# Tuning a nanobody against an MPN domain

The target is an MPN domain-containing protein from Pseudomonadota: MFTEKEVRFIALAHKIVARRLITSDSMSSPALMHEYLFTKLAVLEHEVFLLILLDNQHRIIESVEISRGTIDQASVYPREVVKTALQYNAAVVMFAHNHPSGVAEPSRADHQITERLQAALGLVDIRVLDHFVVGGETIISFAERGYL

The starting nanobody, numbered sequentially along the chain: QVQLQESGGGLVQPGGSLRLSCAASGLTGIITFMGWFRQAPGKEREFVAMIYVRDGSADYADSVKGRFTISRDNGKNTVYLQMDSLKPEDTAVYYCAAIQLRLGYYLGLDFLRSWGQGTQVTVSS

Computed backbone of the complex, before any changes:
Amino acid sequence: MFTEKEVRFIALAHKIVARRLITSDSMSSPALMHEYLFTKLAVLEHEVFLLILLDNQHRIIESVEISRGTIDQASVYPREVVKTALQYNAAVVMFAHNHPSGVAEPSRADHQITERLQAALGLVDIRVLDHFVVGGETIISFAERGYL
Amino acid sequence: QVQLQESGGGLVQPGGSLRLSCAASGLTGIITFMGWFRQAPGKEREFVAMIYVRDGSADYADSVKGRFTISRDNGKNTVYLQMDSLKPEDTAVYYCAAIQLRLGYYLGLDFLRSWGQGTQVTVSS
């Protein structure tokens, strides 16, 4: 749980990282991606599911919020994710979402939606590099855990 | 434990200058952001300046732009706040804050937030 002063500090850090995305826009560095996701998602009191769209050099094209509120199969649609990825001409994608509870451990539903989206994107030759879950001060990577 | 130590505060006349320092110690990871906040008596704590330690990108509150400069000591965990053209409204306790990225080896990555105890700056005739 974050205090009001901590939320303010984190929000200001996010403004700096977000400007870096505009000027440099390379997320090939894991540290910059983790700083972006932490500062964007850790303090939110509701769940947000992000689709992160990348080019062939793994630079961020765009980060799109595709669901707000409880994340489940009824709120995240493979059809809409595929449409968005194709619209932006993404070569590769990543996912990220937060757990307002502060517990970053992926749920069974998180695994299921990740598998569904990976299968759907695979049919159009778009690779899913990772899925990050932000809970409190912790970020968990599906890829590092071997879930992908 | 991560500790932040502010220094450089003092009494100065309007139009004068001070340089604040914030040194971090007891690290278990990499400092990613450092910043300065201030609190005048009876007021809410407000943002002053922040630096992204990796590349030196900085941001400032509008009230201090052009007068204050935040900088880092490359290769060290120390940041500075050069305060020029000081005004009486700059009188406050100045606090340093940092975000540290701590690498977890099996379960992911952790971030830690730290705050300093403050240093008093007084601008008066």
């Amino acid at each position: 749980m974050f205090t009001e002063k901590e939320v303010r500090f984190i929000a200001l850090a996010h403004k700096i990282v977000a400007r870096r995305l505009i000027t440099s826009d390379s997320m090939s560095s894991p540290a910059l991606m983790h700083e972006y996701l932490f500062t964007k998602l850790a303090v939110l009191e509701h769940e947000v599911f992000l689709l992160i769209l990348l080019d062939n050099q793994h630079r961020i094209i765009e980060s799109v919020e595709i669901s707000r509120g409880t994340i489940d199969q009824a709120s995240v649609y493979p059809r809409e994710v595929v449409k968005t990825a194709l619209q932006y001409n993404a070569a590769v994608v990543m996912f990220a979402h937060n757990h307002p509870s502060g517990v970053a451990e992926p749920s069974r539903a998180d695994h299921q939606i990740t598998e569904r989206l990976q299968a759907a994107l695979g049919l159009v030759d778009i690779r899913v590099l990772d899925h990050f879950v932000v809970g409190g001060e912790t970020i968990i990577s599906f890829a590092e855990r071997g879930y992908l | 434990q991560v500790q932040l130590q502010e220094s450089g505060g003092g009494l100065v006349q309007p139009g004068g200058s001070l340089r604040l320092s914030c040194a971090a110690s007891g690290l278990t990871g990499i400092i990613t952001f450092m910043g300065w906040f201030r609190q005048a008596p009876g007021k809410e704590r407000e943002f002053v300046a922040m630096i992204y330690v990796r590349d030196g990108s900085a941001d400032y509150a509008d009230s201090v732009k052009g007068r204050f400069t935040i900088s880092r000591d490359n290769g060290k965990n120390t940041v500075y706040l050069q305060m020029d053209s000081l005004k009486p409204e700059d009188t406050a306790v100045y606090y340093c804050a940092a975000i540290q990225l701590r690498l977890g080896y099996y379960l992911g990555l952790d971030f830690l937030r730290s705050w300093g105890q403050g240093t008093q700056v007084t601008v008066s005739s």

All structures here are computed, and every binding outcome is a prediction from a modeled interface, not a measurement.

1. What does F33L/L107G/L109P do to the starting design, our initial reference? It is predicted to bind far worse, with no reliable placement on the target. In the reference, F33 of CDR1 rests against target A13, V17 and E35, while in CDR3 the backbone of L107 hydrogen-bonds to target R145 and that of L109 to target I139. Proline cannot donate a backbone hydrogen bond and the other replacements are smaller, so any of the three could contribute.

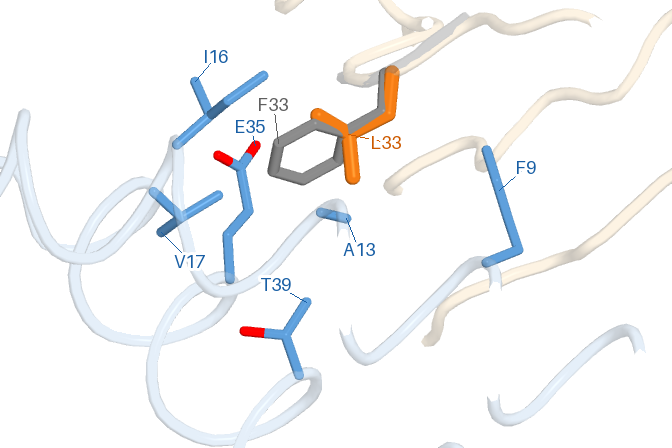
F33L near target A13, V17 and E35, with the old side chain gray, the new one orange and target residues blue. Throughout, dashed lines are the polar contacts of just the one model drawn; the text follows the consensus of the predictions, so the two can differ.

2. How does Y52D/D110W fare? It comes out far behind in the prediction, and its position is uncertain. Y52 of CDR2 lies against target I16, R20 and L32 and hydrogen-bonds to target E35, while D110 of CDR3 hydrogen-bonds to target T138. Aspartate at 52 would remove the ring and bring a negative charge toward that glutamate, and tryptophan at 110 is a bulky stand-in for a small polar group.

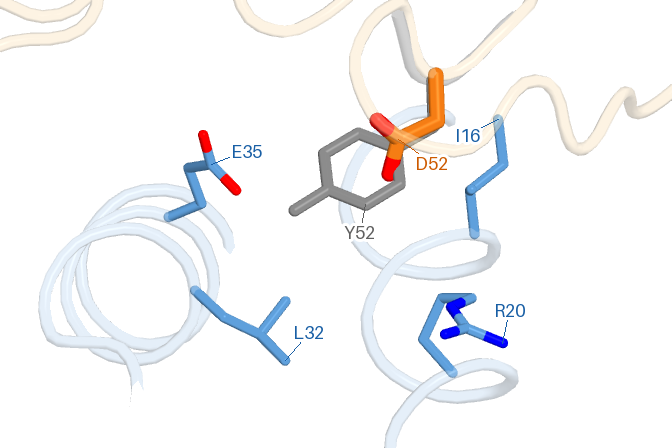
Y52D laid onto the reference pose, near target I16, R20, L32 and E35.

3. What about Y52H/F111L? This mutant is expected to be a much weaker binder and has no dependable pose. F111 of CDR3 normally nestles among target H34, E35, F38 and I139. Histidine has less reach than tyrosine and leucine less surface than phenylalanine, so both sites may be underfilled.

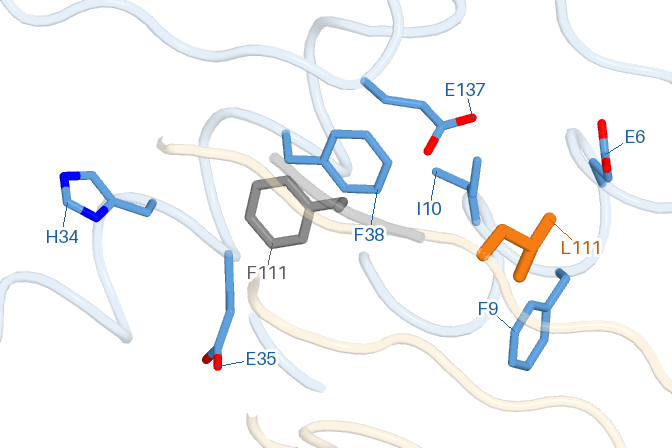
F111L laid onto the reference pose, near target H34, E35 and F38.

4. And D59S/L109R/F111L? It is a far poorer predicted binder, with no settled binding mode. Serine cannot keep the salt bridge from D59 of CDR2 to target R19, and arginine puts a charge where L109 leans on target H34. F111L appears again, but with companions that prevent assigning it the blame.

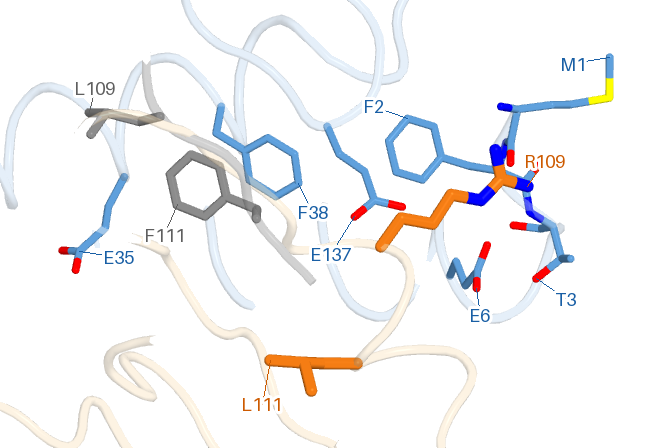
F111L and L109R laid onto the reference pose, near target E6, E35, F38 and E137.

5. What happens with Y52K/D55S/L109N? The set is predicted to impair binding severely, leaving no trustworthy complex. D55 of CDR2 forms a salt bridge with target R20, which Y52 also touches. The substitutions remove that acid, put a positive charge near the arginine and make position 109 polar, all plausible costs.

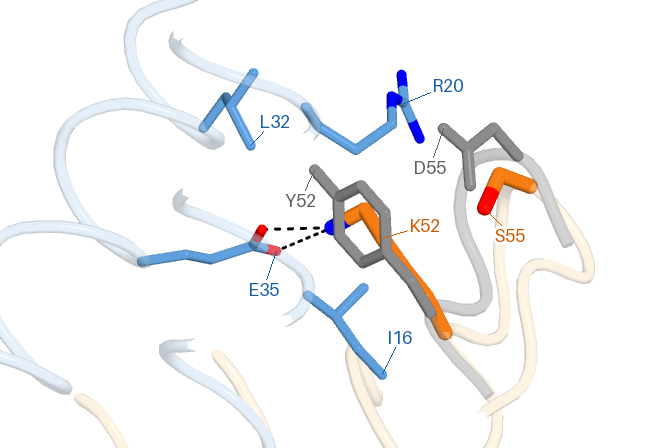
Y52K and D55S near target I16, R20, L32 and E35.

6. Where does T32N/L107S/L109P land? It falls far behind in the prediction, again without a credible pose. T32 of CDR1 touches target E35, and L107 lies against target R145. Proline at 109 may disrupt the backbone pairing with the target's strand at I139, though its effect is not isolated.

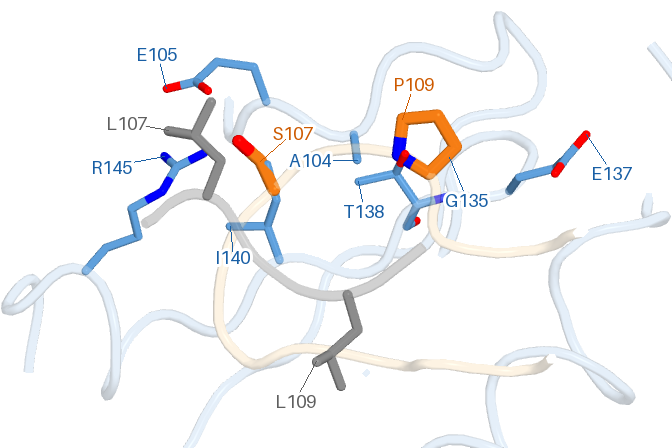
L109P and L107S laid onto the reference pose, near target E137, T138 and R145.

7. How does CDR3 respond to D110N/F111W? The mutant is predicted to bind much worse and cannot be placed reliably. Asparagine might still hydrogen-bond to target T138, but lacks aspartate's charge. Tryptophan stays aromatic, yet may be too large for the space beside target H34 and F38.

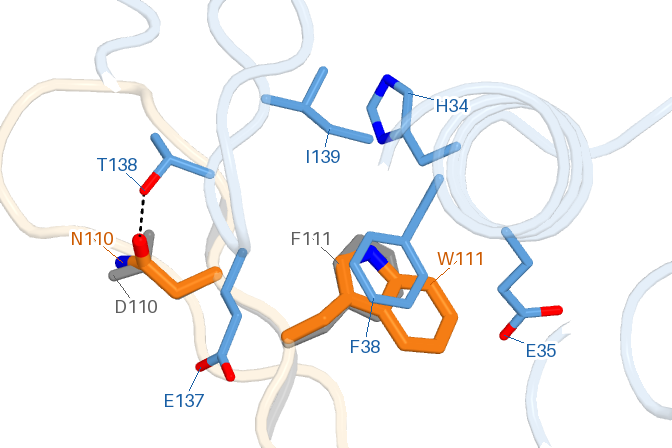
F111W and D110N near target H34, F38, T138 and I139.

8. What follows from Y52L/V53G/A58T, all in CDR2? A far weaker binder is expected, with its orientation unresolved. Leucine cannot reproduce the hydrogen bond from Y52 to target E35. V53 has no lasting target contact and A58 reaches target R19 through its backbone, so substitutions there might act through loop shape.

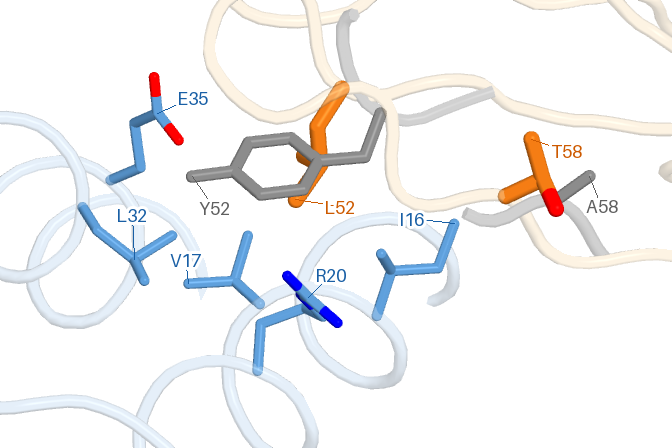
Y52L and A58T near target I16, R20, L32 and E35.

9. What does Y106R/G108Y do in CDR3? It is predicted to bind worse. Y106 only grazes target R145, and its replacement brings a like charge close to it. G108 just brushes target I139, whereas Y108 rests on target T138. Some nonpolar contacts appear elsewhere, but backbone hydrogen bonds from binder R45 to target R8 and from binder L107 to target R145 vanish, which may outweigh the gains.

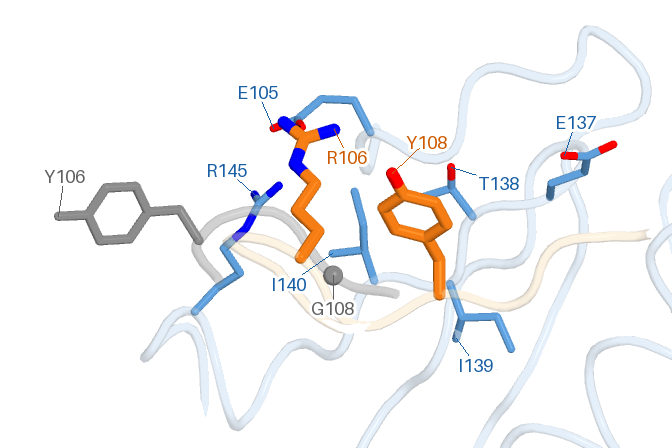
G108Y and Y106R near target T138, I139 and R145, with the old binder laid onto the new pose.

10. How about I99L/Y106K, also in CDR3? This pair is predicted to improve binding and becomes the reference. L99 keeps the contact with target F9, while K106 lightly touches target E137 and T138 instead of R145. The pose shifts: binder F33 gains target F9, S57 gains target R20 and D59 gains target K15, while L107 leaves target R145. The benefit may come from this reseating, and neither substitution can claim it alone.

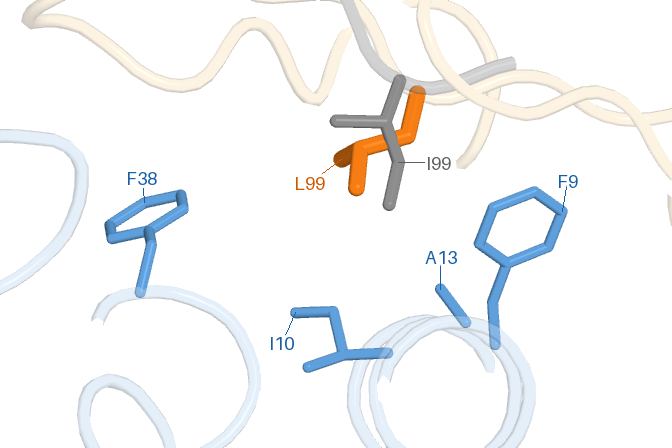
I99L near target F9, I10, A13 and F38.

11. What is the effect of I51L/A97T? The mutant is a much poorer predicted binder than the new reference. Position 51 in CDR2 loses its faint touch on target I16, and binder R54 no longer rests against target E35. T97, at the base of CDR3, still meets target F9. Its hydroxyl may suit that ring poorly, but these small contact changes do not explain so large a drop.

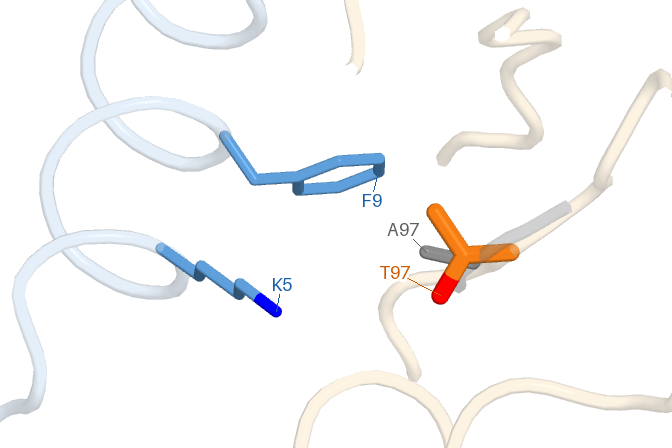
A97T near target K5 and F9.

12. How does D55I/Y105F/S114N compare? It comes out far behind in the prediction, with no convincing pose. Isoleucine cannot form the salt bridge from D55 to target R20. In CDR3, phenylalanine lacks the hydroxyl with which Y105 can hydrogen-bond to target E144, and S114N alters a residue whose backbone bonds to target K5. The lost polar partners are plausible causes.

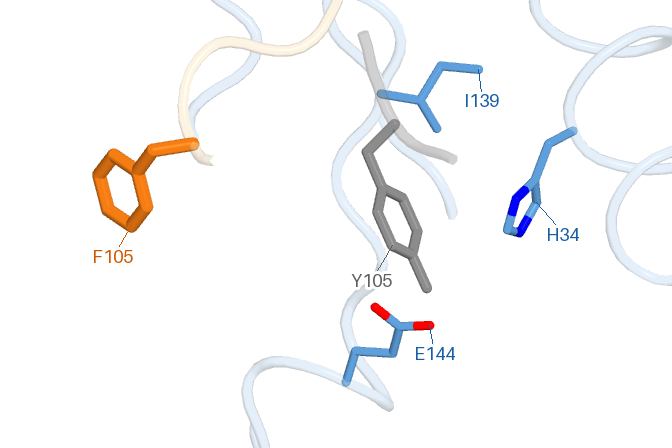
Y105F laid onto the reference pose, near target H34, I139 and E144.

13. What comes of G35S/L112R? It is expected to be a far weaker binder, and its placement is unclear. G35 of CDR1 skims target F9, and L112 of CDR3 lies against target E6 and F9. Both substitutions add polarity beside the same aromatic ring, which probably favors nonpolar neighbors.

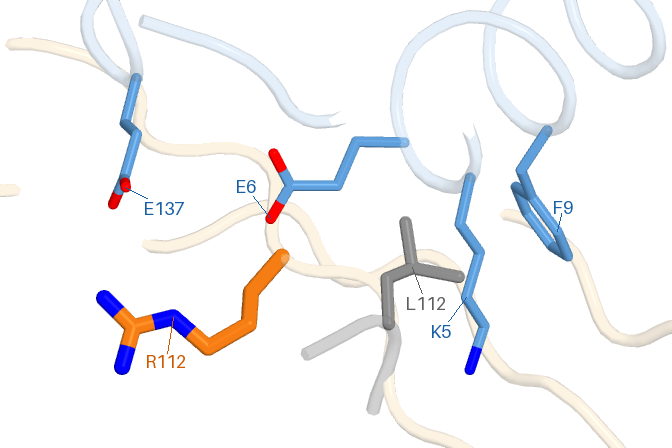
L112R laid onto the reference pose, near target K5, E6, F9 and E137.

14. And G35V/A58F? It is predicted to bind worse. V35 makes fuller contact with target F9, but F58 only grazes target R19, where A58 made a backbone hydrogen bond. Binder S114 also loses its bond to target K5, and binder R45 comes close to that lysine's like charge. The added nonpolar contact apparently does not cover these costs.

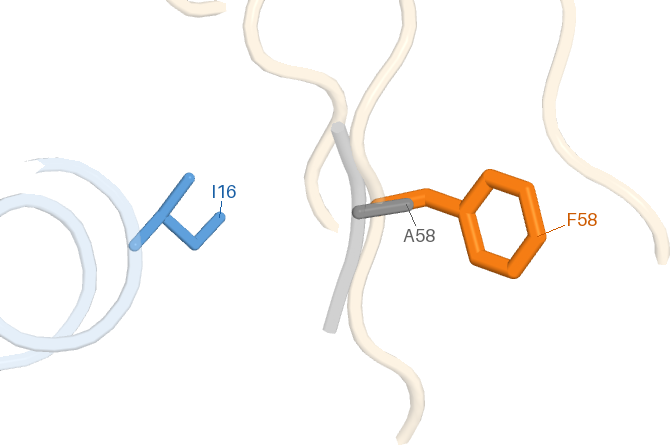
A58F near target I16.

15. Where does V53W/A97I/L107S stand? It comes out ahead in the prediction and is carried forward as the reference. I97 offers target F9 more nonpolar surface than alanine, while W53, like the valine, makes no lasting target contact. S107 gives up leucine's contacts with target F38 and E137 and just brushes target E144. The pose shifts, with framework F37 reaching target K5 and framework E44 forming a salt bridge to it, though F37 leaves target L12. A closer fit around target F9 may help, but no substitution is isolated.

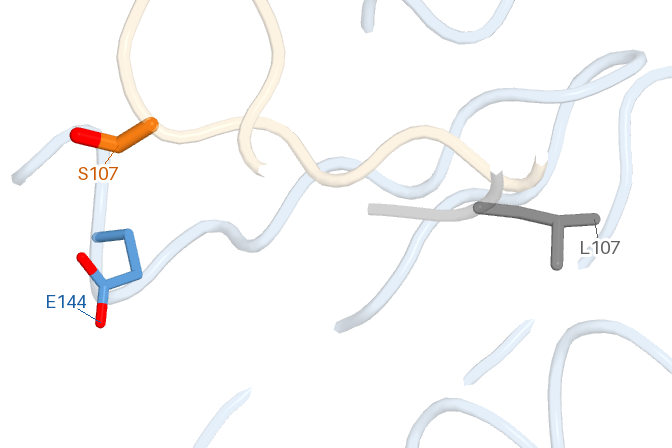
L107S near target E144, with the old binder laid onto the new pose.

16. What does Y105P/R113H do in CDR3? It is predicted to impair binding greatly. R113 forms salt bridges with target E6 and E137 and hydrogen-bonds to the backbone of target M1. The shorter, mostly neutral histidine reaches both acids through hydrogen bonds only, and binder E44 loses its bridge to target K5. Lost charge pairing is a likely cost, although proline may also distort the loop at 105, where tyrosine was only skimming target R145.

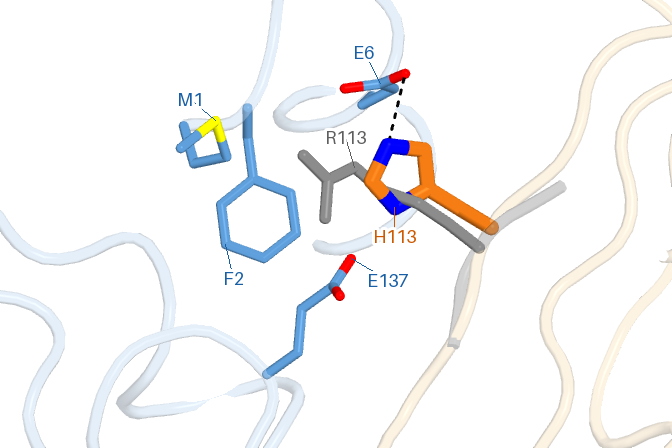
R113H near target M1, F2, E6 and E137.

17. How does M50I/L101V fare? It is a better predicted binder and becomes the reference. I50 in CDR2 touches the same target F9, L12 and A13 as methionine, and position 101 in CDR3 has no lasting target contact either way. Binder D59 gains a salt bridge to target K15, Y52 regains target R20, and L99 moves from target F9 to F38. The stiffer isoleucine may seat well on the helix, but the two substitutions are not separated.

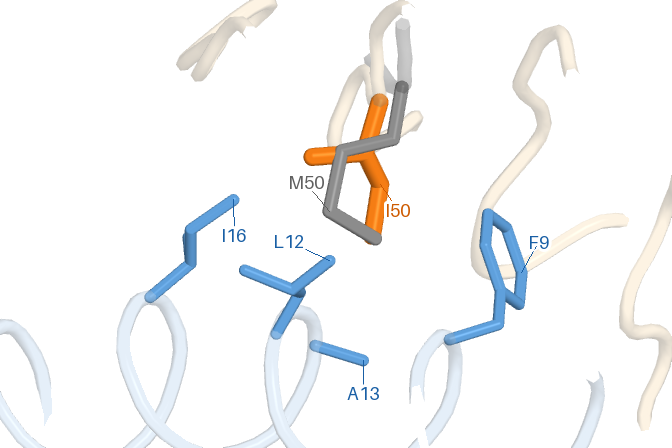
M50I near target F9, L12, A13 and I16.

The best design carries M50I/V53W/A97I/I99L/L101V/Y106K/L107S and is predicted to bind far better than the start, with a confidently modeled interface: QVQLQESGGGLVQPGGSLRLSCAASGLTGIITFMGWFRQAPGKEREFVAIIYWRDGSADYADSVKGRFTISRDNGKNTVYLQMDSLKPEDTAVYYCIALQVRLGYKSGLDFLRSWGQGTQVTVSS

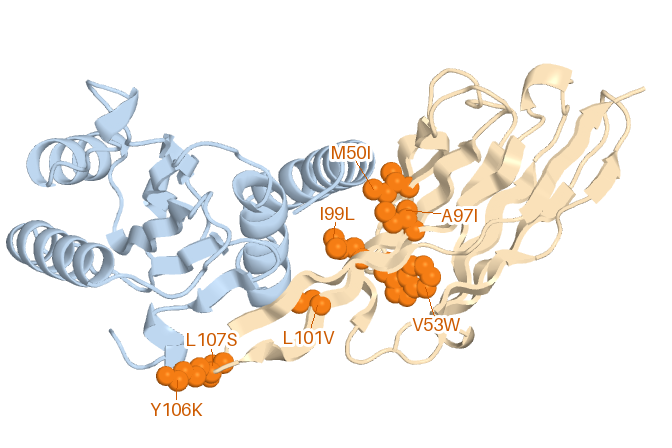
The final complex, with the target pale blue, the binder pale orange and side chains that differ from the start as orange spheres.

For this target, the predictions favor nonpolar cover over the helix bearing F9, L12, A13, I16 and V17, supplied by binder F33, F37, F47, I50 and I97. They also favor tyrosine at binder position 52, spanning target I16, R20 and E35. In CDR3, the preferred arrangement has L109 and F111 pairing their backbones with target I139 and E137, D110 hydrogen-bonding to target T138, and the F111 ring beside target H34 and F38.

Around these patches, the predictions favor matched charges: binder E44, D55 and D59 opposite target K5, R20 and K15, binder R54 opposite target E35, and binder R113 between target E6 and E137. They argue against replacing binder Y52, L109, D110 or F111, removing the charge at 55 or 113, putting proline in CDR3, or adding polar groups beside target F9. Since every mutant combines substitutions, these preferences are inferred from patterns across them.